User: What surface does this minibinder cover? Its target is a Lysinibacillus nucleotidyl transferase of the AbiEii/AbiGii toxin family.

Target: MGNKSSISMNVFDQIMNVAQENDAHVDELVSRYIQERFIYRLSVSSYQDQFWVRGDSLLVALTNGFIKQPQEISLTAKPIAQKISMMKHAFQEICGIELLEDGVVFLGSEIEISLKKDMIHLKIPATLSHISTYIIVTIRFTEIIPLAPKTIVFQSLLETTSPVLVTASAEFALAEQFVEMYQYPTLETTIKAFYDVFAVLKTQKIEGRVLQQCIIEMFDCQRLILERNHPLFMKQLADQTVAFVEIIKQVQRFFRPVYEVLLNEDEFFKRWDCEYQIWQ

Starting binder: SEEEVEERVQEIINGIAYVVENMGLFDERDAEELFESEFIEEFFGLSPEESKLYRKKFSEYLKSL

Predicted structure:
């Protein structure tokens, strides 16, 4: 009991030191640390092969800090794990994994769980030293369970053991963004999506054939039909000095060749070179 | 509806804030240029009602920087 309090205060002090050294906000680093420690518990749990990191959480891991740490942990799960009671039980077991040296306590008995828009939302209370807070975990169920999975080491904030998980690929994450942009061509999440895709393009080598296959599978699963002249991918933009226009143009430059080979039922064998920002 | 307009505009503002605040690819000066250009309104096809609210919220965001 006293050792937990002392260890937790020491961890908080280490986070404060990292914040000072990097001119970062302490509360943001605490949130990042608590998310990391939950992902670690998942990675050593008996549920490690039932949940895959997706969305913003995956993008942060792939881009090594190019993308801002999300407020939620985004997961995908197999359709057979859809019962809310089974989810709550699984996450209570994950929360129950004690790691005395990381200083975090997850209050598994106080998990709040709900279903919204075909996603499960969990609010999991957590403490670190004098801080009482919570993490949000979202779970999406898809029949397209990560194609071409990869093992990713999540960057540790402190000297704790880094989480190691099998996750979806960069190609899978980009395919999800392609499908989302295709379905919602104009507004709501589009600005964030352009930036997120741009960040992946700056940091990742992408296999065009793998990306194409991921998009085909997602279109088939969702019964979407690819149509010509989609404005988001085909609209010509004039040269402008506004920096955000250049982000949009680079994302279009990336997706347009993929979109065109999909329309023509061709195979796309080029590879994205993130250093030179071209398909080769 | 008024609620749909508010939600749509707020998501645009949140996206701009995300881009500005996620490091040096797009800074405060870039955000001011974007605002002056009216690019968002044209590219995303904002209605007059949406454009009015967008300009108000974007201006407020710029002042908060």
């Amino acid at each position: 009991m006293g050792n937990k309090s002392s260890i937790s205060m020491n961890v908080f002090d280490q986070i404060m030191n990292v914040a000072q050294e990097n001119d970062a906000h302490v509360d943001e680093l605490v949130s990042r640390y608590i998310q990391e420690r939950f992902i670690y518990r998942l990675s050593v749990s008996s549920y490690q092969d039932q949940f895959w990191v997706r969305g913003d959480s995956l993008l942060v891991a792939l881009t090594n800090g190019f993308i801002k740490q999300p407020q939620e942990i985004s997961l995908t799960a197999k359709p057979i794990a859809q019962k809310i009671s089974m989810m709550k039980h699984a996450f209570q077991e994950i929360c129950g994994i004690e790691l005395l040296e990381d200083g975090v306590v997850f209050l598994g008995s106080e998990i709040e769980i709900s279903l919204k828009k075909d996603m499960i939302h969990l609010k999991i209370p957590a403490t670190l030293s004098h801080i009482s807070t919570y993490i949000i975990v979202t779970i999406r169920f898809t029949e397209i369970i990560p194609l071409a999975p990869k093992t990713i080491v999540f960057q540790s904030l402190l000297e704790t053991t880094s989480p190691v998980l099998v996750t979806a690929s960069a190609e899978f994450a980009l395919a999800e963004q392609f499908v989302e942009m295709y379905q919602y061509p104009t507004l709501e999440t589009t600005i964030k999506a352009f930036y997120d895709v741009f960040a992946v393009l700056k940091t990742q080598k992408i296999e065009g054939r793998v990306l194409q296959q991921c998009i085909i599978e997602m279109f088939d699963c969702q019964r979407l039909i690819l149509e010509r002249n989609h404005p988001l991918f085909m609209k010509q933009l004039a040269d402008q000095t506004v920096a955000f226009v250049e982000i949009i143009k680079q994302v279009q430059r990336f997706f347009r060749p993929v979109y065109e080979v999909l329309l023509n039922e061709d195979e796309f064998f080029k590879r994205w070179d993130c250093e030179y920002q071209i398909w080769q | 509806s008024e609620e749909e307009v508010e939600e749509r505009v707020q998501e645009i503002i949140n996206g701009i804030a995300y881009v500005v605040e996620n490091m040096g690819l797009f800074d405060e000066r870039d955000a001011e240029e974007l605002f002056e250009s009216e690019f968002i309104e044209e590219f995303f096809g904002l209605s007059p009602e949406e454009s009015k609210l967008y300009r108000k919220k974007f201006s407020e965001y710029l002042k908060s920087l």

Reply: It covers helices and loops around target residues 187–198 and 232–248, plus the loop at 66–68. The structures and binding effects here are computed, not measured, and may be mistaken.

User: The first mutant changes binder glutamate 11 to proline. Glu11, in the first helix, rests against target Glu188.

Reply: It ties with the start in silico and is not kept. Pro11 still touches target Glu188, so the carboxylate seems dispensable here.

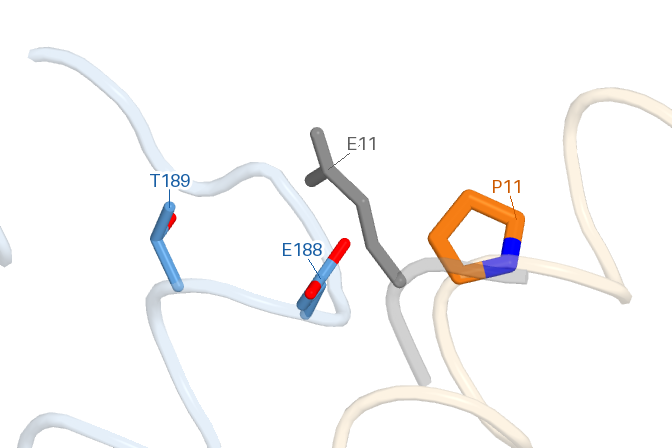
Glutamate 11 to proline near target Glu188 and Thr189, with the old side chain gray, the new orange and target residues blue. Dashes in these pictures mark polar contacts in a single prediction; the description keeps to bonds found in a majority of the models.

User: What about glycine 45 to glutamate? This binder loop residue has no steady target contact.

Reply: The mutant outperforms the start in silico and becomes the working design. Glu45 has no steady contact either, though replacing flexible glycine may steady the loop.

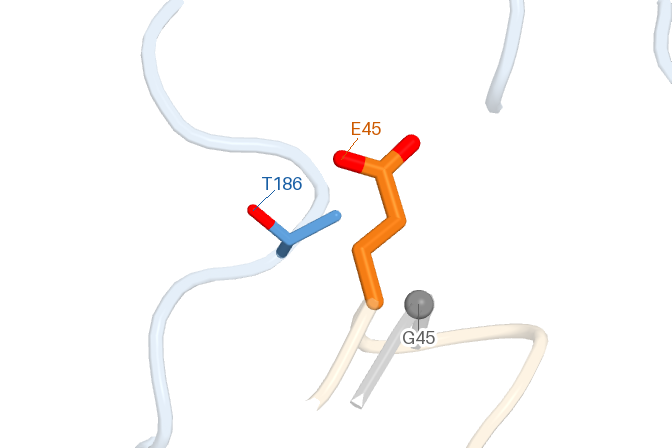
Glycine 45 to glutamate, with target Thr186.

User: And aspartate 30 to threonine with glutamate 33 to alanine? In a binder loop, Asp30 lies against target Ala243, while Glu33 grazes Thr241 and Val242.

Reply: The pair underperforms the working design in silico and is dropped. Thr30 only brushes target Ala243, and Ala33 only Val242. Looser loop contact may be responsible, but neither change is isolated.

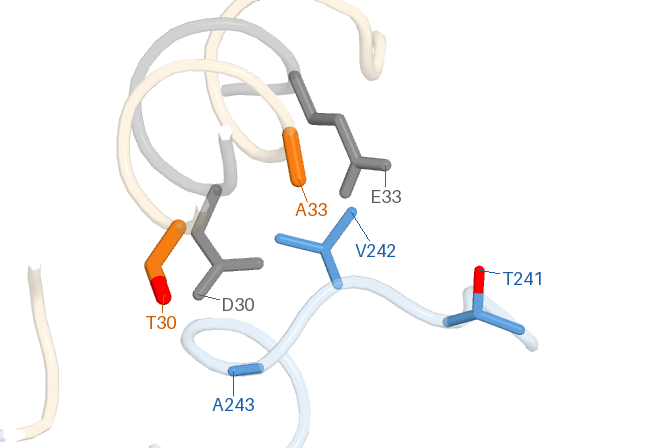
Aspartate 30 to threonine and glutamate 33 to alanine, with target Thr241, Val242 and Ala243.

User: Next is isoleucine 12 to arginine, in the binder's first helix. Ile12 touches target Glu188 and Ile191.

Reply: In silico it underperforms, so Ile12 stays. Arg12 leaves both partners for target Leu187. A long, charged side chain probably fits this partly hydrophobic spot poorly.

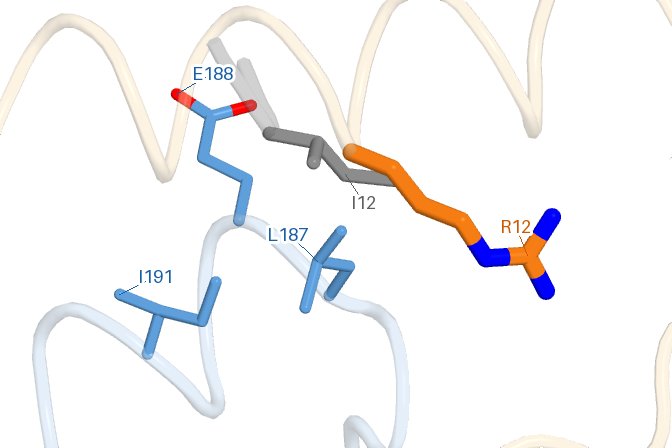
Isoleucine 12 to arginine, with target Leu187, Glu188 and Ile191.

User: How about tyrosine 18 to asparagine? On the same helix, Tyr18 lies against target Lys192, Tyr195 and Asp196, hydrogen bonding to that aspartate.

Reply: This change underperforms in silico and is set aside. The binder shifts, and Asn18 merely skims target Glu188. Asparagine is likely too short to replace the ring's packing and the hydroxyl's bond.

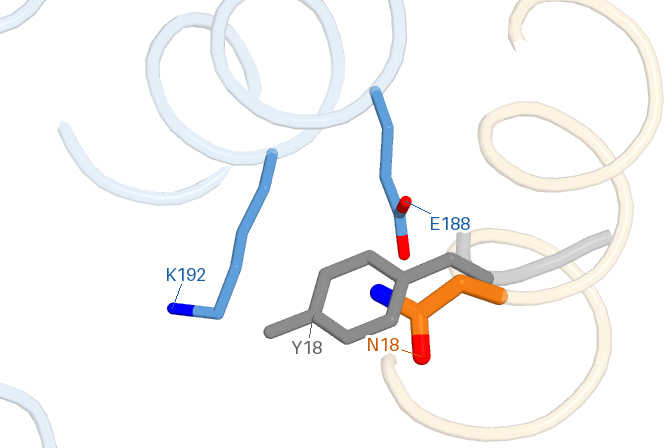
Tyrosine 18 to asparagine, the old binder overlaid on the new pose, with target Glu188 and Lys192.

User: What of isoleucine 12 to phenylalanine, again at the binder position touching target Glu188 and Ile191?

Reply: Phenylalanine underperforms isoleucine in silico and is discarded. It keeps target Ile191 but loses Glu188, and binder Asn22 loses its hydrogen bond to the target Lys68 backbone. Together with the arginine result, this suggests limited room.

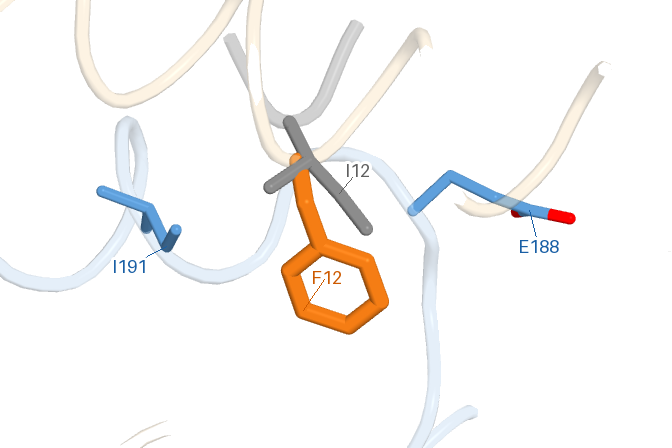
Isoleucine 12 to phenylalanine, with target Glu188 and Ile191.

User: Now aspartate 30 to lysine with phenylalanine 39 to glutamate. Asp30 touches target Ala243; Phe39, in the binder's second helix, meets target Phe244, Val245 and Ile248.

Reply: This mutant underperforms by a wide margin in silico and is dropped. Lys30 keeps target Ala243, while Glu39 retains only Val245. Putting a charge on a hydrophobic patch is a plausible cause, although the two effects cannot be separated.

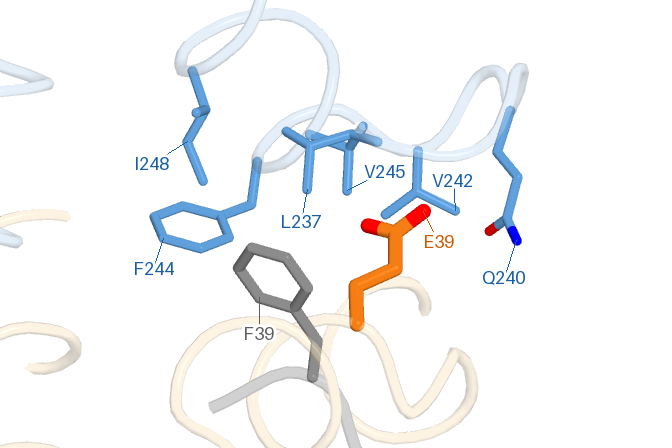
Phenylalanine 39 to glutamate, with target Leu237, Gln240, Val242, Phe244, Val245 and Ile248.

User: And serine 37 to phenylalanine with serine 64 to lysine? Ser37, in the binder's second helix, grazes target Val242; Ser64, in the third, has no steady contact.

Reply: Together they outperform the working design in silico, and both carry forward. The pose shifts, and binder Glu11 hydrogen bonds to the target Leu187 backbone. Neither new side chain steadily touches the target, so their contacts leave the gain unexplained.

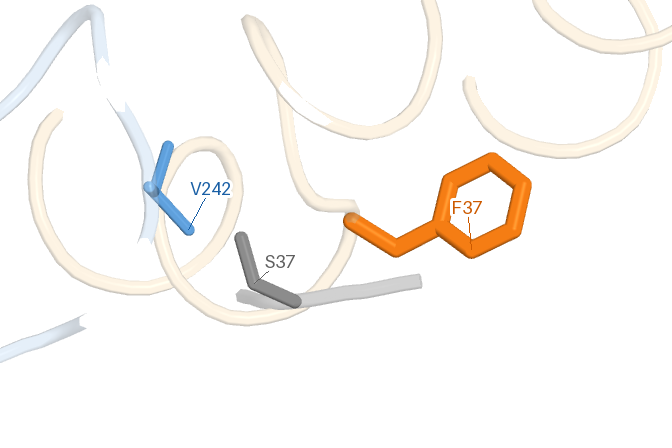
Serine 37 to phenylalanine, with target Val242.

User: What about phenylalanine 44 to leucine? Phe44 ends the binder's second helix, against target Leu187 and Ile191.

Reply: Leucine outperforms phenylalanine in silico and joins the working design. It settles on target Thr186 and Thr190, while binder Arg8 gains a salt bridge to target Glu188 and a hydrogen bond to the Thr186 backbone. A somewhat smaller hydrophobic group may seat better here.

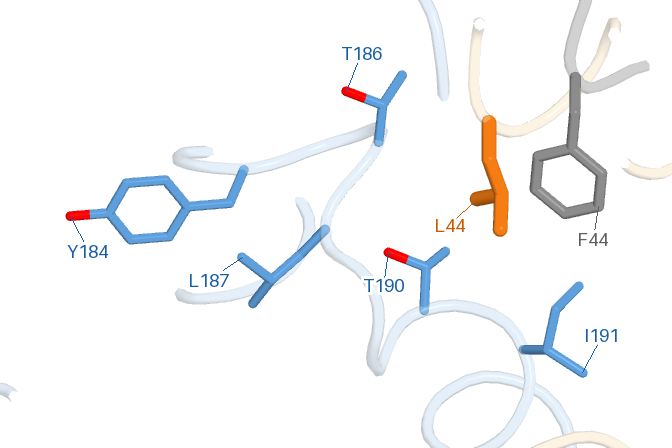
Phenylalanine 44 to leucine, with target Tyr184, Thr186, Leu187, Thr190 and Ile191.

User: Then glutamate 42 to glutamine with leucine 44 to alanine? Binder Glu42 brushes target Lys235, and Leu44 rests on those threonines.

Reply: In silico the combination underperforms, and neither change is kept. Gln42 has no steady contact, and Ala44 trades the threonines for target Leu187. Lost charge or lost bulk could each matter.

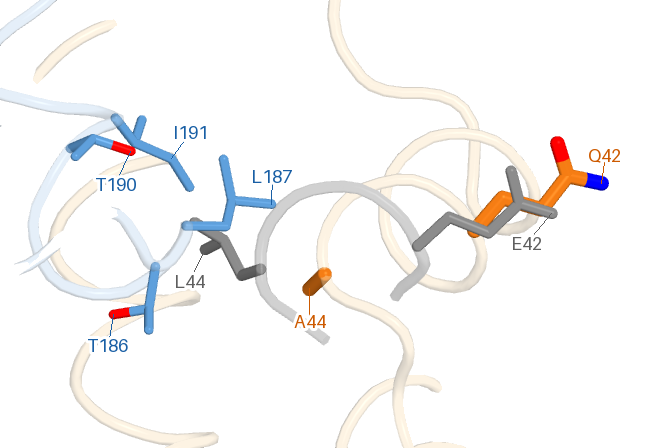
Glutamate 42 to glutamine and leucine 44 to alanine, with target Thr186, Leu187, Thr190 and Ile191.

User: How does glutamate 21 to tyrosine fare? Glu21, in the binder's first helix, just reaches target Lys68.

Reply: It is about level with the working design in silico, so Glu21 remains. The ring lies against target Lys68, perhaps offsetting lost charge attraction.

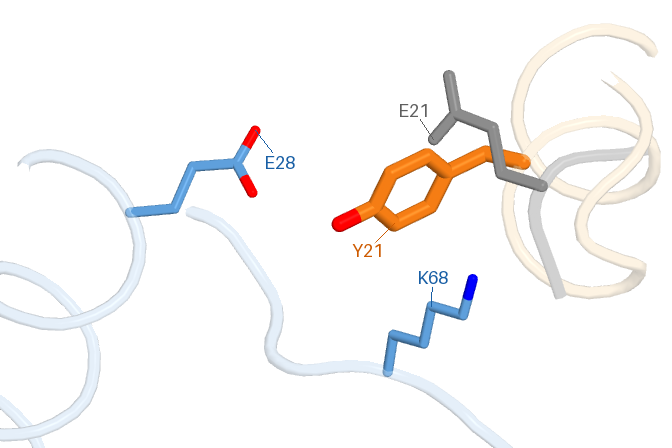
Glutamate 21 to tyrosine, with target Glu28 and Lys68.

User: And phenylalanine 43 to tyrosine? In the binder's second helix, Phe43 contacts target Ile191, Phe194, Leu232 and Ile248.

Reply: The two perform similarly in silico, and Phe43 stays. Tyr43 meets target Phe194, Lys235, Leu237 and Ile248, and its backbone hydrogen bonds to Lys235. Either ring apparently suits this patch.

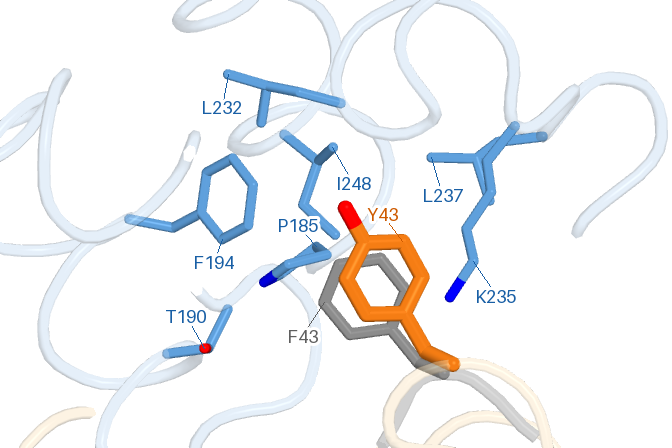
Phenylalanine 43 to tyrosine, with target Pro185, Thr190, Phe194, Leu232, Lys235, Leu237 and Ile248.

User: What about leucine 34 to phenylalanine? This binder loop residue touches target Ala243 and Phe244, with a backbone hydrogen bond to the latter.

Reply: It makes little difference in silico and is not adopted. Phe34 also reaches target Ile247, but binder residues 33 and 34 lose their backbone hydrogen bonds to the target, possibly cancelling that benefit.

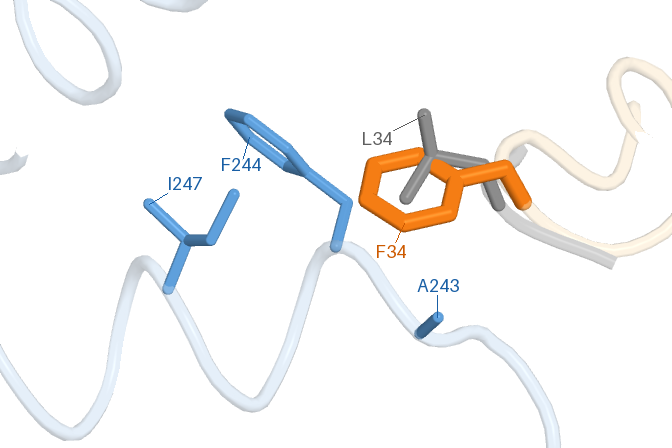
Leucine 34 to phenylalanine, with target Ala243, Phe244 and Ile247.

User: Now arginine 8 to asparagine with asparagine 22 to glutamine, both in the binder's first helix. Arg8 bonds to target Glu188 and the Thr186 backbone; Asn22 touches target Tyr195 and bonds to the Lys68 backbone.

Reply: The mutant underperforms heavily in silico and is discarded. Asn8 has no steady contact, while Gln22 keeps its partners and also leans on target Lys68. Asparagine's poor helix propensity or glutamine's extra length might contribute, but the cause is unresolved.

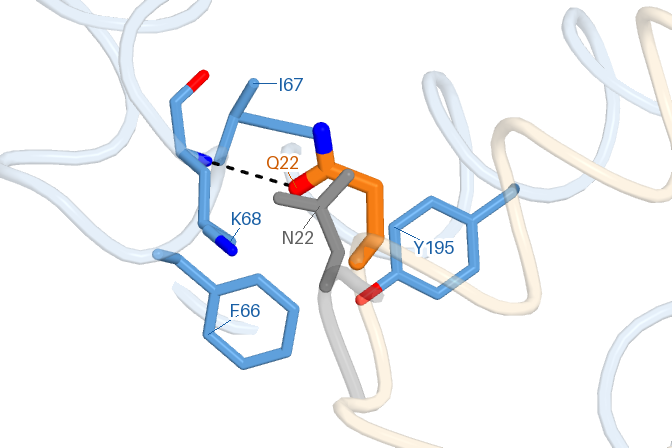
Asparagine 22 to glutamine, with target Phe66, Ile67, Lys68 and Tyr195.

User: What about leucine 44 to alanine alone, at the binder's contact with target Thr186 and Thr190?

Reply: By itself it underperforms in silico, so Leu44 stays. Ala44 again moves to target Leu187, showing that this change is enough to do harm without Gln42. Alanine seems too small here, and phenylalanine too large.

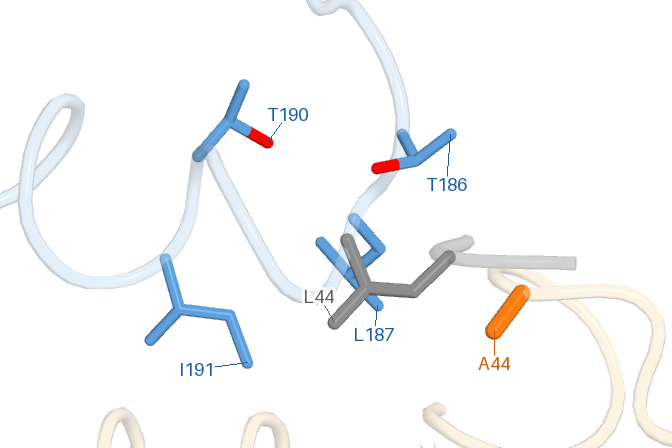
Leucine 44 to alanine, with target Thr186, Leu187, Thr190 and Ile191.

User: And arginine 8 to glutamine with glutamate 36 to threonine? Binder Arg8 bonds to target Thr186 and Glu188; Glu36, in a loop, touches target Val242.

Reply: This pair outperforms the working design in silico and is kept. Gln8 only grazes target Glu188, Thr36 retains Val242, and binder Leu25 gains target Phe66 and Ile67. Neither change can be credited alone, but the Arg8 salt bridge appears unnecessary in this combination.

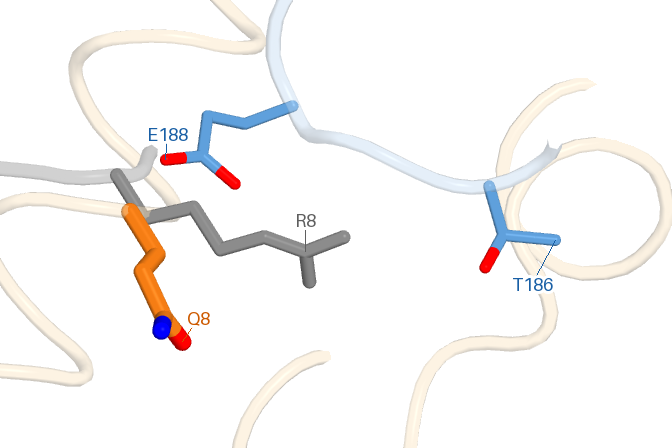
Arginine 8 to glutamine, with target Thr186 and Glu188.

User: Which design is best overall?

Reply: That last mutant, carrying Gln8, Thr36, Phe37, Leu44, Glu45 and Lys64. It far outperforms the start in silico, with a confidently predicted interface.

Final binder: SEEEVEEQVQEIINGIAYVVENMGLFDERDAEELFTFEFIEEFLELSPEESKLYRKKFSEYLKKL

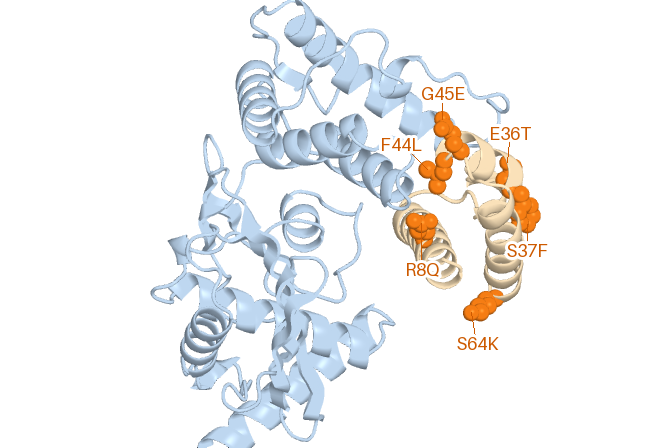
The final complex, target pale blue and binder pale orange, with changed side chains as orange spheres.

User: So what does this target want from a binder?

Reply: The predictions favor aromatic rings at binder positions 39 and 43, covering the hydrophobic surface around target Phe194, Leu237, Phe244 and Ile248. They favor tyrosine at 18, reaching target Asp196, compact isoleucine at 12, and medium-sized leucine at 44, against target Thr186 and Thr190. Glutamate beats glycine at 45 and, in the final model, forms a salt bridge with target Lys235. Binder positions 11, 21 and 34 tolerate the alternatives tried.

The predictions argue against larger side chains at 12, asparagine at 18, alanine at 44 and, less certainly, a charge at 39.